Designing a nanobody against a BrnT family toxin

The target is a BrnT family toxin from Phyllobacterium, with this sequence: MSKFEWDEEKAKRNLRKHGVAFEILDQFEFDTAIEWIDDRYDYGEERIIATAFAGNKLYRLVYTMRGFAPRAISLREANRKEVDEYVRAKKQNMD

The starting nanobody, numbered sequentially along its chain, is: QVQLVESGGGLVQPGRSLRLSCAASGYTSIFVYMAWYRQAPGKQRELVASINIGGKANYADSVKGRFTISRDNGKNTVYLQMNSLKPEDTAVYYCNVPLRSYWGQGTQVTVSS

Structure prediction before any mutation:
């Protein structure tokens, strides 16, 4: 059960830019997600990048945790490189 | 399949300390966040503490200054040091990787005079 929070204006921008509604996060398969910290910049908060399926497509989610409450920042379909990274990481987790 | 095993609970008098451990198995990578929750009879499960991969911790107000979460990334293990225990801390304590559906059986902590 997902209790994601988000800024509605960011959700609208994400939908226009990526064609993906944040509501799809109800289907996001966190149990099989690959995650890492997004440390490319000092965002003033930690941002987490997660790659996982929602339905039959692989997505890239950027989110942050505020205590228990996850907050979505961006969501889009994974590109070829990210699909490859997911596959490699899954092989490592199965060894 | 990931399994979470909590240990270290017990029956203690108020003011005493306990150290809980939780080991994750079936996963060789490191989780970005790990957390402790607790659930007292008749109450909703609540977040007690969380810790990220870099060691930054967050705490519920009711336990700040008394509880310390820590982790050993090499073992995918998270700990909860519980000092100055109160009867209100009585609960089953669970570790969890936030947003994941994996739950163990938990470990009972009972604080009673």
């Amino acid at each position: 059960m997902s209790k994601f929070e988000w800024d509605e204006e960011k959700a609208k921008r994400n939908l226009r830019k990526h064609g993906v509604a944040f509501e799809i996060l109800d289907q996001f398969e966190f149990d099989t997600a690959i995650e890492w910290i997004d440390d490319r910049y000092d965002y003033g908060e930690e941002r987490i990048i997660a790659t996982a399926f929602a339905g039959n497509k692989l997505y890239r989610l950027v989110y942050t945790m505020r205590g228990f409450a996850p907050r979505a920042i961006s969501l889009r379909e994974a590109n070829r490189k990210e699909v490859d990274e997911y596959v490699r990481a899954k092989k490592q987790n199965m060894d | 399949q990931v399994q979470l095993v909590e240990s270290g609970g017990g029956l203690v008098q108020p003011g005493r300390s306990l150290r809980l451990s939780c080991a994750a198995s079936g996963y060789t990578s490191i989780f970005v966040y790990m957390a402790w929750y607790r659930q007292a009879p008749g109450k909703q499960r609540e977040l007690v503490a969380s810790i990220n991969i870099g060691g930054k911790a967050n705490y519920a107000d009711s336990v700040k200054g008394r509880f310390t979460i820590s982790r050993d990334n090499g073992k995918n293990t998270v700990y909860l040091q519980m000092n100055s225990l109160k009867p209100e801390d009585t609960a089953v304590y669970y570790c969890n990787v936030p947003l994941r559906s994996y739950w163990g059986q938990g470990t009972q902590v009972t604080v009673s005079s």

All structures and binding changes described here come from a computer model's assessment of each variant, not from measurement.

The first design, Pro98Thr in the nanobody's CDR3, is predicted to be harmful. The proline only grazes target Met65, and with threonine the model cannot place the binder with confidence. So light a contact hardly explains the loss, although a polar hydroxyl may be a poor neighbor for methionine. The starting sequence remains the working design.

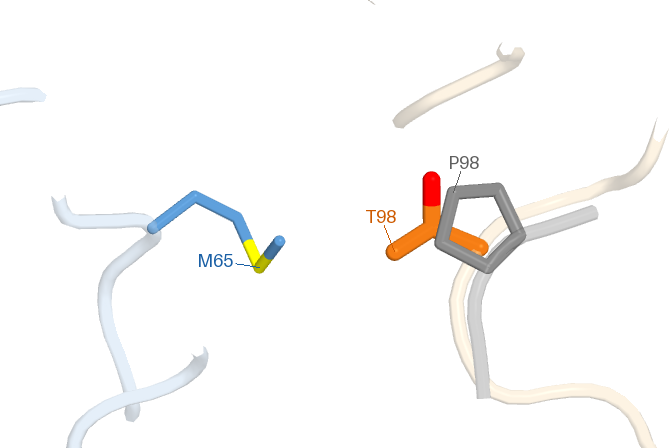
Pro98Thr near target Met65, with the old side chain in gray, the new one in orange and target residues in blue. The close-ups each come from a single predicted structure, whose polar contacts are dashed; only those that persist from model to model count as bonds in the text.

Tyr33Gln/Asn52Asp, in CDR1 and CDR2, leaves predicted binding about the same. Both original residues hydrogen-bond to target Glu46, and Tyr33 also lies against target Ile48 and Met65. Glutamine keeps only the Ile48 contact, while aspartate brings a negative charge close to Glu46. Binder Ile53 also loses target Ile37, and binder Thr28 picks up target Asp95. The contacts do not explain why this costs so little. The pair is not kept.

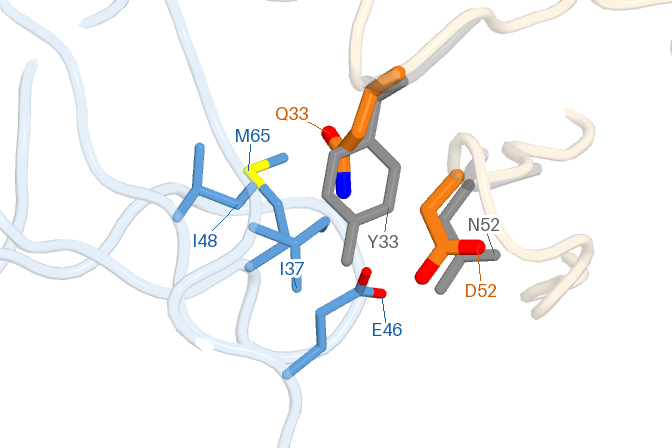
Tyr33Gln/Asn52Asp with target Ile37, Glu46, Ile48 and Met65.

Ser101Thr, in CDR3, is predicted to be harmless. Serine hydrogen-bonds to target Asp31 through both its backbone and its side chain. Threonine, which also carries a hydroxyl, preserves those bonds and adds some packing against Asp31. The extra methyl group seems to fit without offering an advantage, so serine stays.

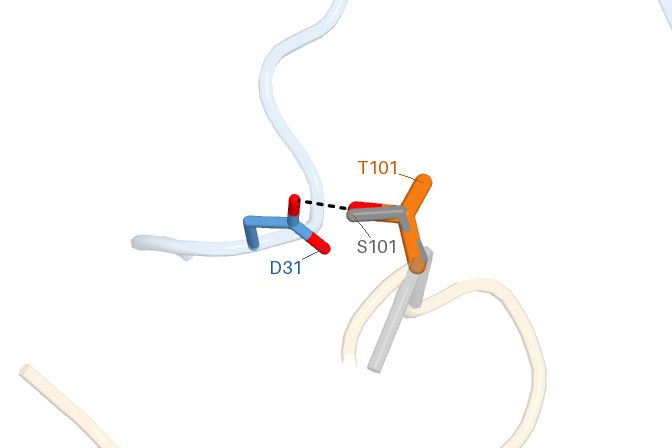
Ser101Thr beside target Asp31.

With Tyr27Gly/Arg100Tyr, predicted binding is much weaker. Tyr27, in CDR1, merely brushes target Ala33 and Asn93. Arg100, in CDR3, does far more: it hydrogen-bonds to the backbone of target Phe30, packs against Phe30 and Asp31, and forms a salt bridge with Glu35. The variant has no reliable bound structure. Removing a positive charge from this acidic patch is the likelier cause, but the glycine could contribute too.

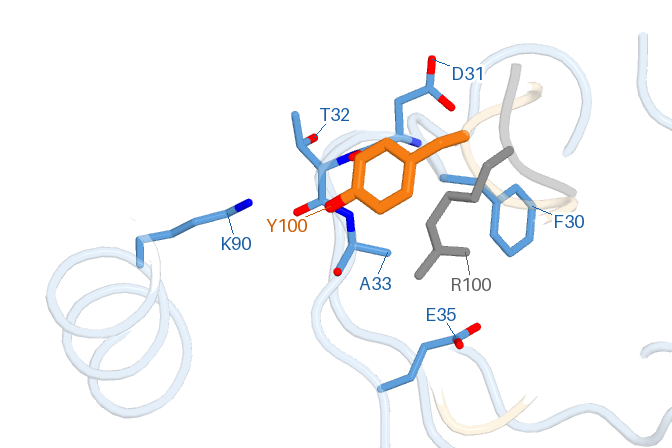
Arg100Tyr laid onto the earlier design's pose, with target residues including Phe30, Asp31 and Glu35.

Ser101Tyr is predicted to be very harmful, and the model no longer settles on a binding position. Tyrosine has a hydroxyl, as serine and threonine do, but carries it at the far end of a large ring. The hydrogen bonding to target Asp31 probably needs that group close to the binder's backbone.

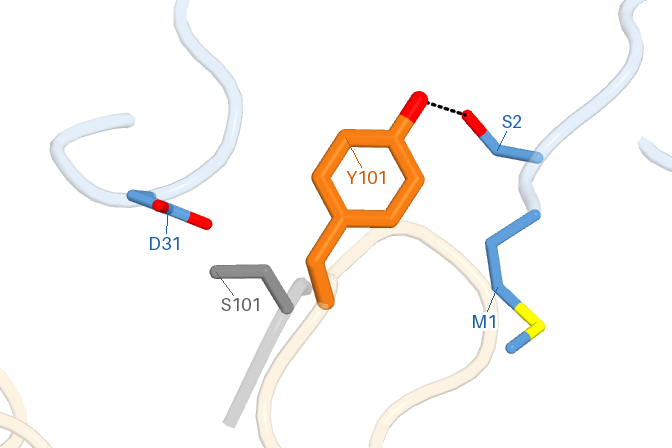
Ser101Tyr with target Met1, Ser2 and Asp31.

Changing the next CDR3 residue, Tyr102Gln, weakens predicted binding. The tyrosine rests against target Asp31 and hydrogen-bonds to its backbone. Glutamine can form hydrogen bonds too, yet the resulting complex is too uncertain to read. The broad, rigid ring may provide support that a flexible amide cannot.

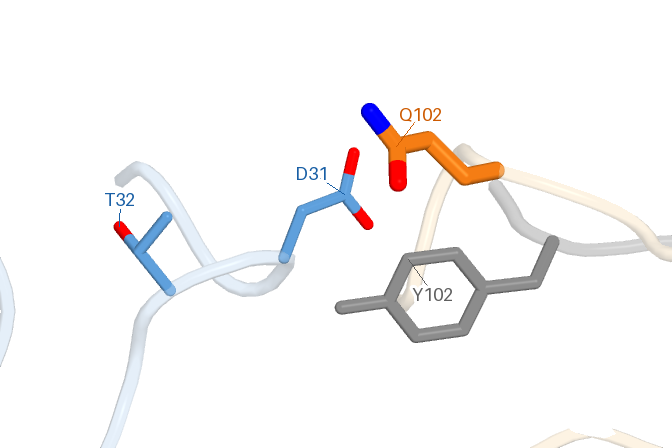
Tyr102Gln near target Asp31 and Thr32.

Arg100Leu makes predicted binding much weaker and leaves no dependable pose. Leucine offers a hydrocarbon surface, but it can neither donate a side-chain hydrogen bond to the backbone of target Phe30 nor pair with Glu35. Because this substitution stands alone, it shows that losing the arginine can be enough for a large predicted loss, with Tyr27 untouched.

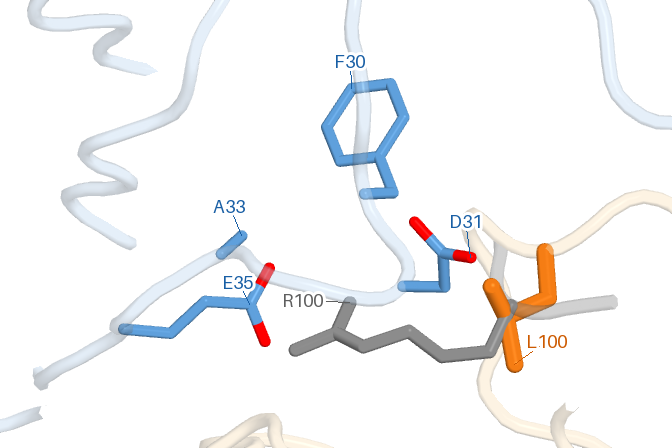
Arg100Leu with target Phe30, Asp31, Ala33 and Glu35.

The design Tyr27Thr/Ser101Asp is predicted to be strongly harmful. It replaces a tyrosine at the fringe of the interface and the serine that bonds to target Asp31, and the model finds no convincing placement for it. Aspartate at 101 would put one carboxylate next to another, so repulsion is a reasonable suspect, though the two substitutions are not separated.

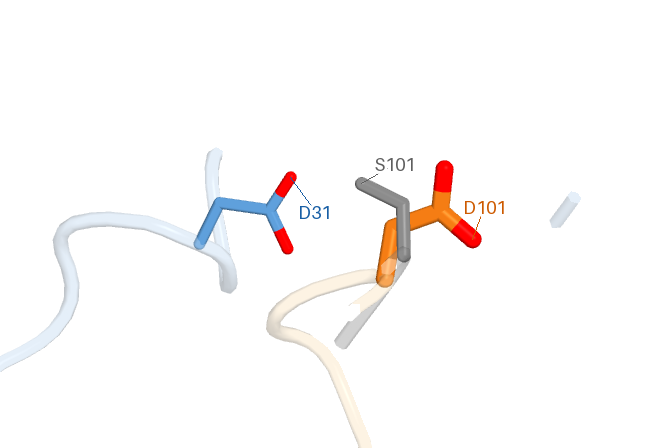
Ser101Asp laid onto the earlier design's pose, beside target Asp31.

Predicted binding is essentially unchanged by Tyr27Val/Ile53Met. Valine still skims target Asn93, though it no longer reaches Ala33. In CDR2, methionine takes over the isoleucine's packing against target Ile37, one hydrophobic side chain standing in for another. The pair is not adopted, but it suggests that position 27 does not need a ring, which points further toward positions 100 and 101 in the earlier paired losses.

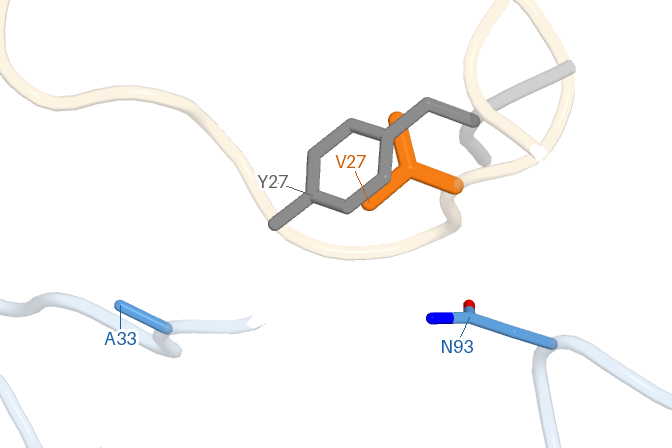
Tyr27Val near target Ala33 and Asn93.

Ser29Leu/Pro98Val comes out neutral for predicted binding. In CDR1, serine hardly meets target Asn93, whereas leucine packs against it and forms a backbone hydrogen bond to it. Valine at 98 makes fuller contact with target Met65 than proline does. Meanwhile, binder Arg100 loses its salt bridge with target Glu35, so gains and losses may cancel. Valine is shaped like threonine but lacks the hydroxyl, hinting that position 98 prefers a nonpolar residue. The working design is unchanged.

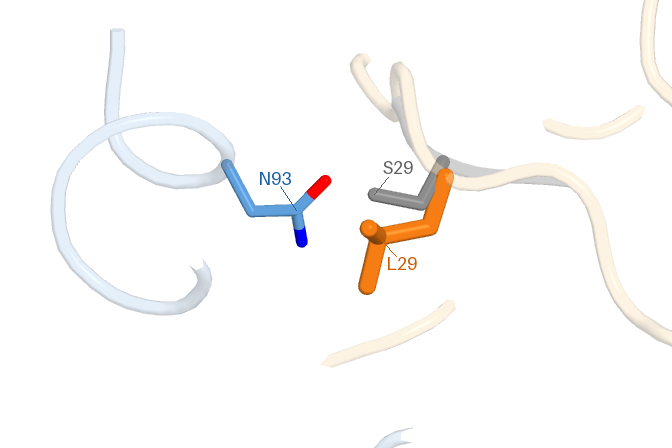
Ser29Leu beside target Asn93.

For Leu99Trp/Ser101Leu, the prediction is weaker binding. Leu99, in CDR3, sits in a hydrophobic cluster of target Phe4, Phe30, Tyr63 and Pro70. Tryptophan may be too bulky there, and leucine at 101 has no hydroxyl to offer target Asp31. With no trustworthy structure for the variant, either substitution could be responsible.

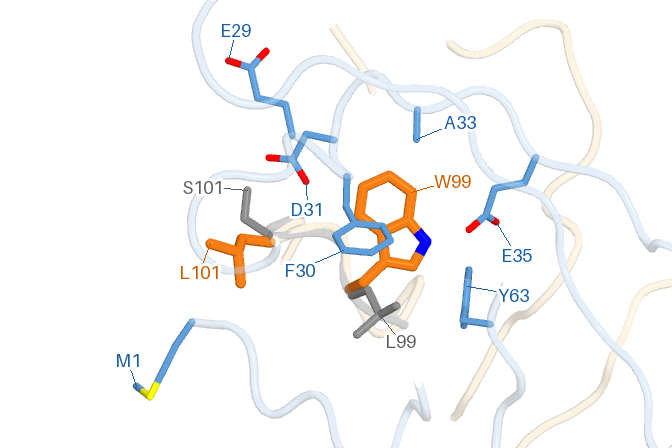
Leu99Trp/Ser101Leu laid onto the earlier design's pose, with target residues including Phe30, Asp31 and Tyr63.

The CDR1 pair Tyr27Phe/Thr28Pro is predicted to be harmless. Phenylalanine stays in faint contact with target Asn93. Proline gives up the threonine's hydrogen bond to the backbone of target Gln92 and leans on Asn93 instead. This part of the loop, facing the end of the target chain, appears to accept different contacts with little consequence. Neither substitution is carried forward.

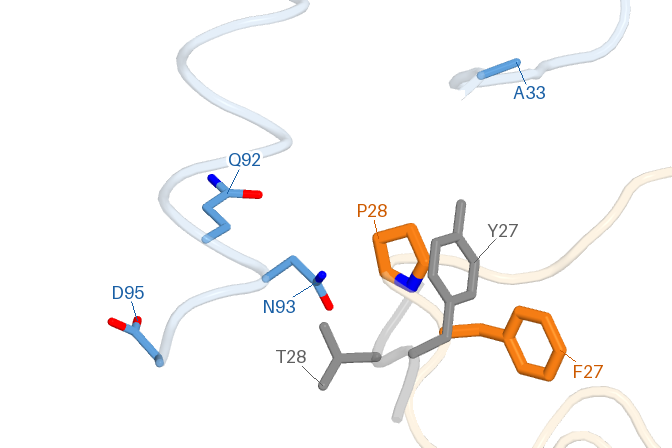
Tyr27Phe/Thr28Pro with target Ala33, Gln92, Asn93 and Asp95.

Ser50Asn, in CDR2, is predicted to be helpful. Serine only just reaches target Gly67, while asparagine hydrogen-bonds to the Gly67 backbone and packs against Phe68. Glycine leaves its backbone exposed, and the longer amide side chain seems to span a gap that serine cannot. This variant becomes the working design.

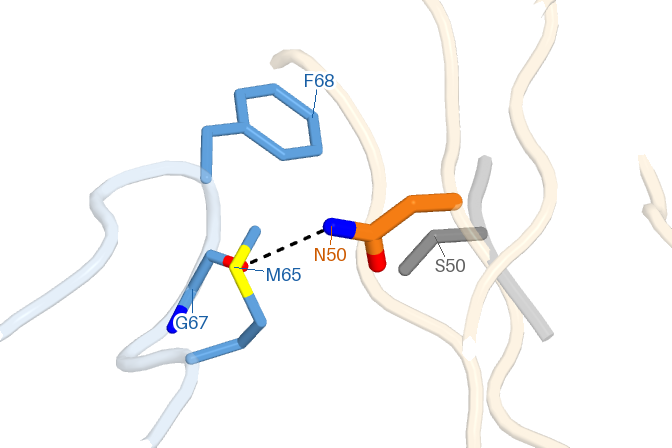
Ser50Asn with target Met65, Gly67 and Phe68.

On that background, Leu99Tyr/Ser101Gly gives much weaker predicted binding. The model is unsure where this variant sits. Tyrosine would bring a hydroxyl into the largely nonpolar cluster around target Phe30 and Pro70, while glycine removes the side chain that bonds to target Asp31 and may loosen the loop. Since position 101 changes as well, this result cannot show whether 99 accepts an aromatic ring.

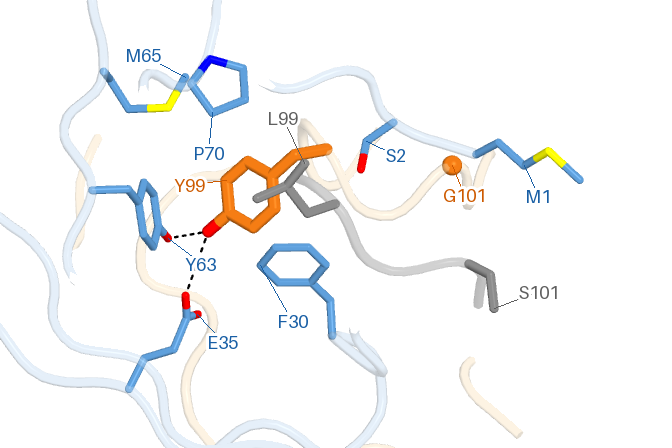
Leu99Tyr/Ser101Gly with target residues including Phe30, Tyr63, Met65 and Pro70.

Gly54Arg/Leu99Phe strengthens predicted binding. Gly54, in CDR2, has no consistent contact with the target, but arginine lies against target Ile37 and forms a salt bridge with Glu46. Phenylalanine keeps the leucine's contacts with target Phe4, Phe30, Tyr63 and Pro70 and extends to Met65. Binder Asn52 stops packing against Glu46, though it retains its hydrogen bond. Better charge pairing and fuller hydrophobic packing are both plausible sources of the gain, and both substitutions join the working design.

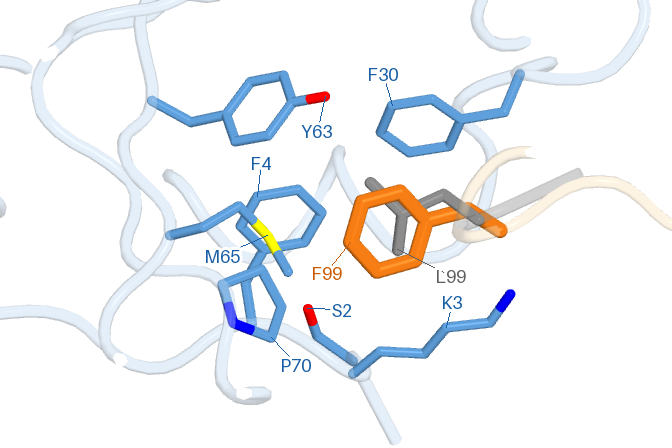
Leu99Phe with target residues including Phe4, Phe30, Tyr63, Met65 and Pro70.

Asn50Ser/Arg54Lys is predicted to be harmful. Serine still contacts target Phe68 but loses the hydrogen bond to the Gly67 backbone. Lysine still lies against target Ile37 but makes no salt bridge with Glu46, despite its positive charge, perhaps because it lacks arginine's reach and broad charged tip. Either loss could matter, and the working design keeps Asn50 and Arg54.

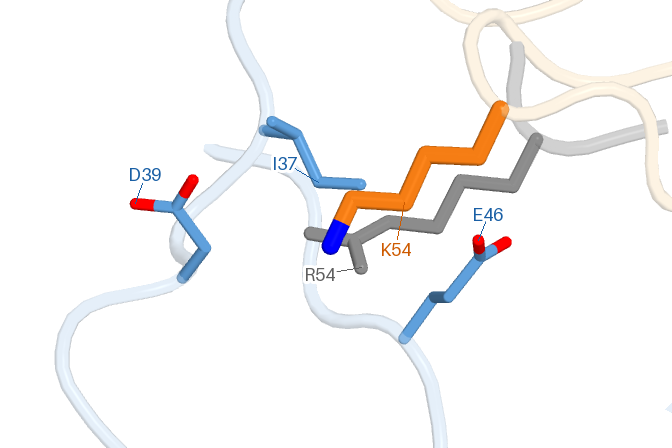
Arg54Lys with target Ile37, Asp39 and Glu46.

Predicted binding falls sharply with Asn52Tyr/Arg100Val. Tyrosine packs against target Glu46 in place of the asparagine's hydrogen bond, and valine makes no lasting contact at all, giving up the arginine's hold on target Phe30, Asp31 and Glu35. CDR1 also loses hydrogen bonds present in the working design, from Tyr27 to the backbone of target Glu35 and from Thr28 to target Asn93. Given the result with Arg100Leu, the valine is probably the main cause.

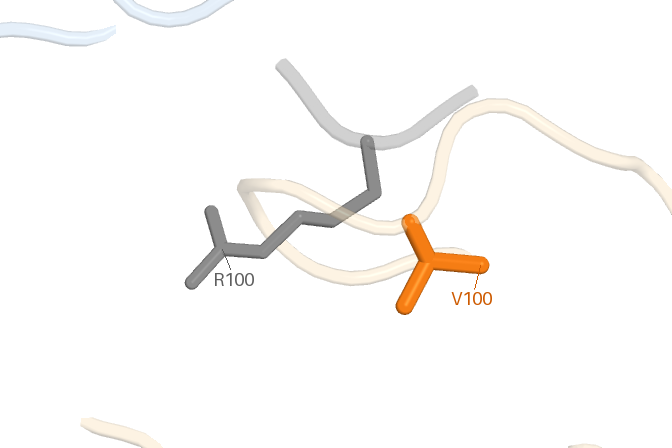
Arg100Val with the old binder laid onto the new pose, where no target residue is near enough to be drawn.

Ile30Ser/Pro98Met is predicted to be helpful. In CDR1, isoleucine and serine alike only graze target Glu35. Pro98 has no stable contact in the working design, whereas methionine packs against target Met65, in keeping with a nonpolar preference here. Elsewhere, binder Tyr33 packs against target Glu46 and regains a hydrogen bond to it, and framework Ala60 meets target Phe68. Binder Tyr27 loses its bond to the Glu35 backbone, and Thr28 its backbone bond to Asn93. The methionine is the more obvious contributor, but serine may help by reshaping CDR1. Both enter the working design.

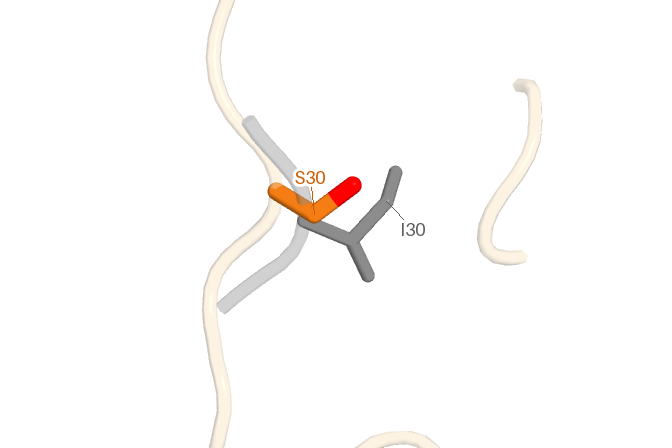
Ile30Ser, with no target residue near enough to be drawn.

The reversion Asn50Ser weakens predicted binding. Serine keeps contact with target Phe68, but the hydrogen bond to the Gly67 backbone disappears, as does the packing of binder Ala60 against Phe68. This supports the value of asparagine in a new background, and it is retained. It also means that the earlier Asn50Ser/Arg54Lys loss need not have come from the lysine.

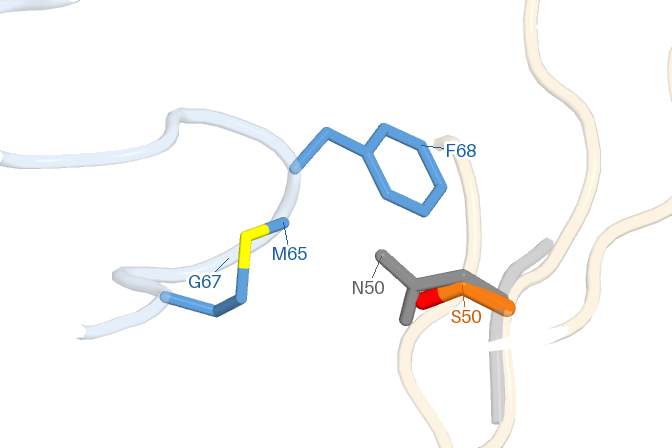
Asn50Ser with target Met65, Gly67 and Phe68.

The best design overall carries Ile30Ser/Ser50Asn/Gly54Arg/Pro98Met/Leu99Phe. It has a confidently modelled interface and much stronger predicted binding than the start. Its sequence is: QVQLVESGGGLVQPGRSLRLSCAASGYTSSFVYMAWYRQAPGKQRELVANINIRGKANYADSVKGRFTISRDNGKNTVYLQMNSLKPEDTAVYYCNVMFRSYWGQGTQVTVSS

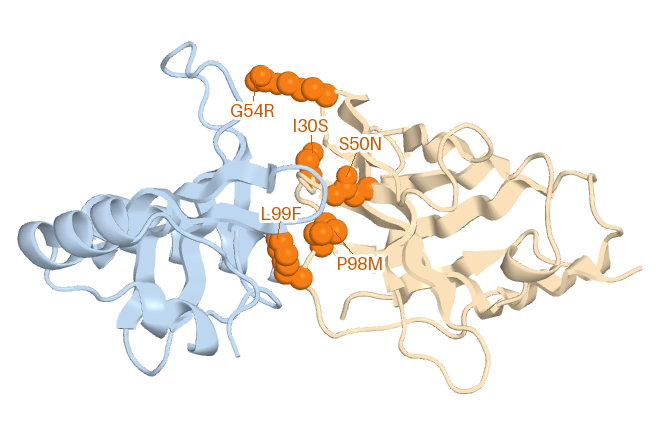
The final complex, with the target in pale blue, the binder in pale orange and the side chains that differ from the start as orange spheres.

Against this target, the predictions favor a CDR3 that grips the loop at target Phe30 and Asp31. That means arginine at binder position 100, a small hydroxyl-bearing residue at 101 and tyrosine at 102. Every design replacing Arg100 fares much worse, and only threonine stands in for Ser101 without a predicted loss. Uncharged residues at 100, and bulky or acidic ones at 101, are best avoided. Alongside, nonpolar side chains suit the target's hydrophobic patch: Met98 against Met65, and Phe99 against Phe30, Tyr63, Met65 and Pro70. Both arrived with a second substitution, so their individual worth is less certain. Threonine at 98 is disfavored.

Beyond CDR3, the clearest preference is for binder Asn50, which bonds to the backbone of target Gly67 while binder Leu47, Asn58 and Ala60 gather around target Phe68. Binder Val32 and Ile53 provide hydrophobic packing on the target strand containing Ile37. Binder Tyr33 and Asn52 hydrogen-bond to target Glu46, although they can be replaced together at little predicted cost. Arginine at 54 appears to suit this acidic area, pairing with target Asp39 in the final model and with Glu46 earlier. Binder positions 27 to 29 tolerate several substitutions without gain, so the predictions favor preserving the polar grip of CDR3 and improving the fit around target Met65, Gly67 and Phe68.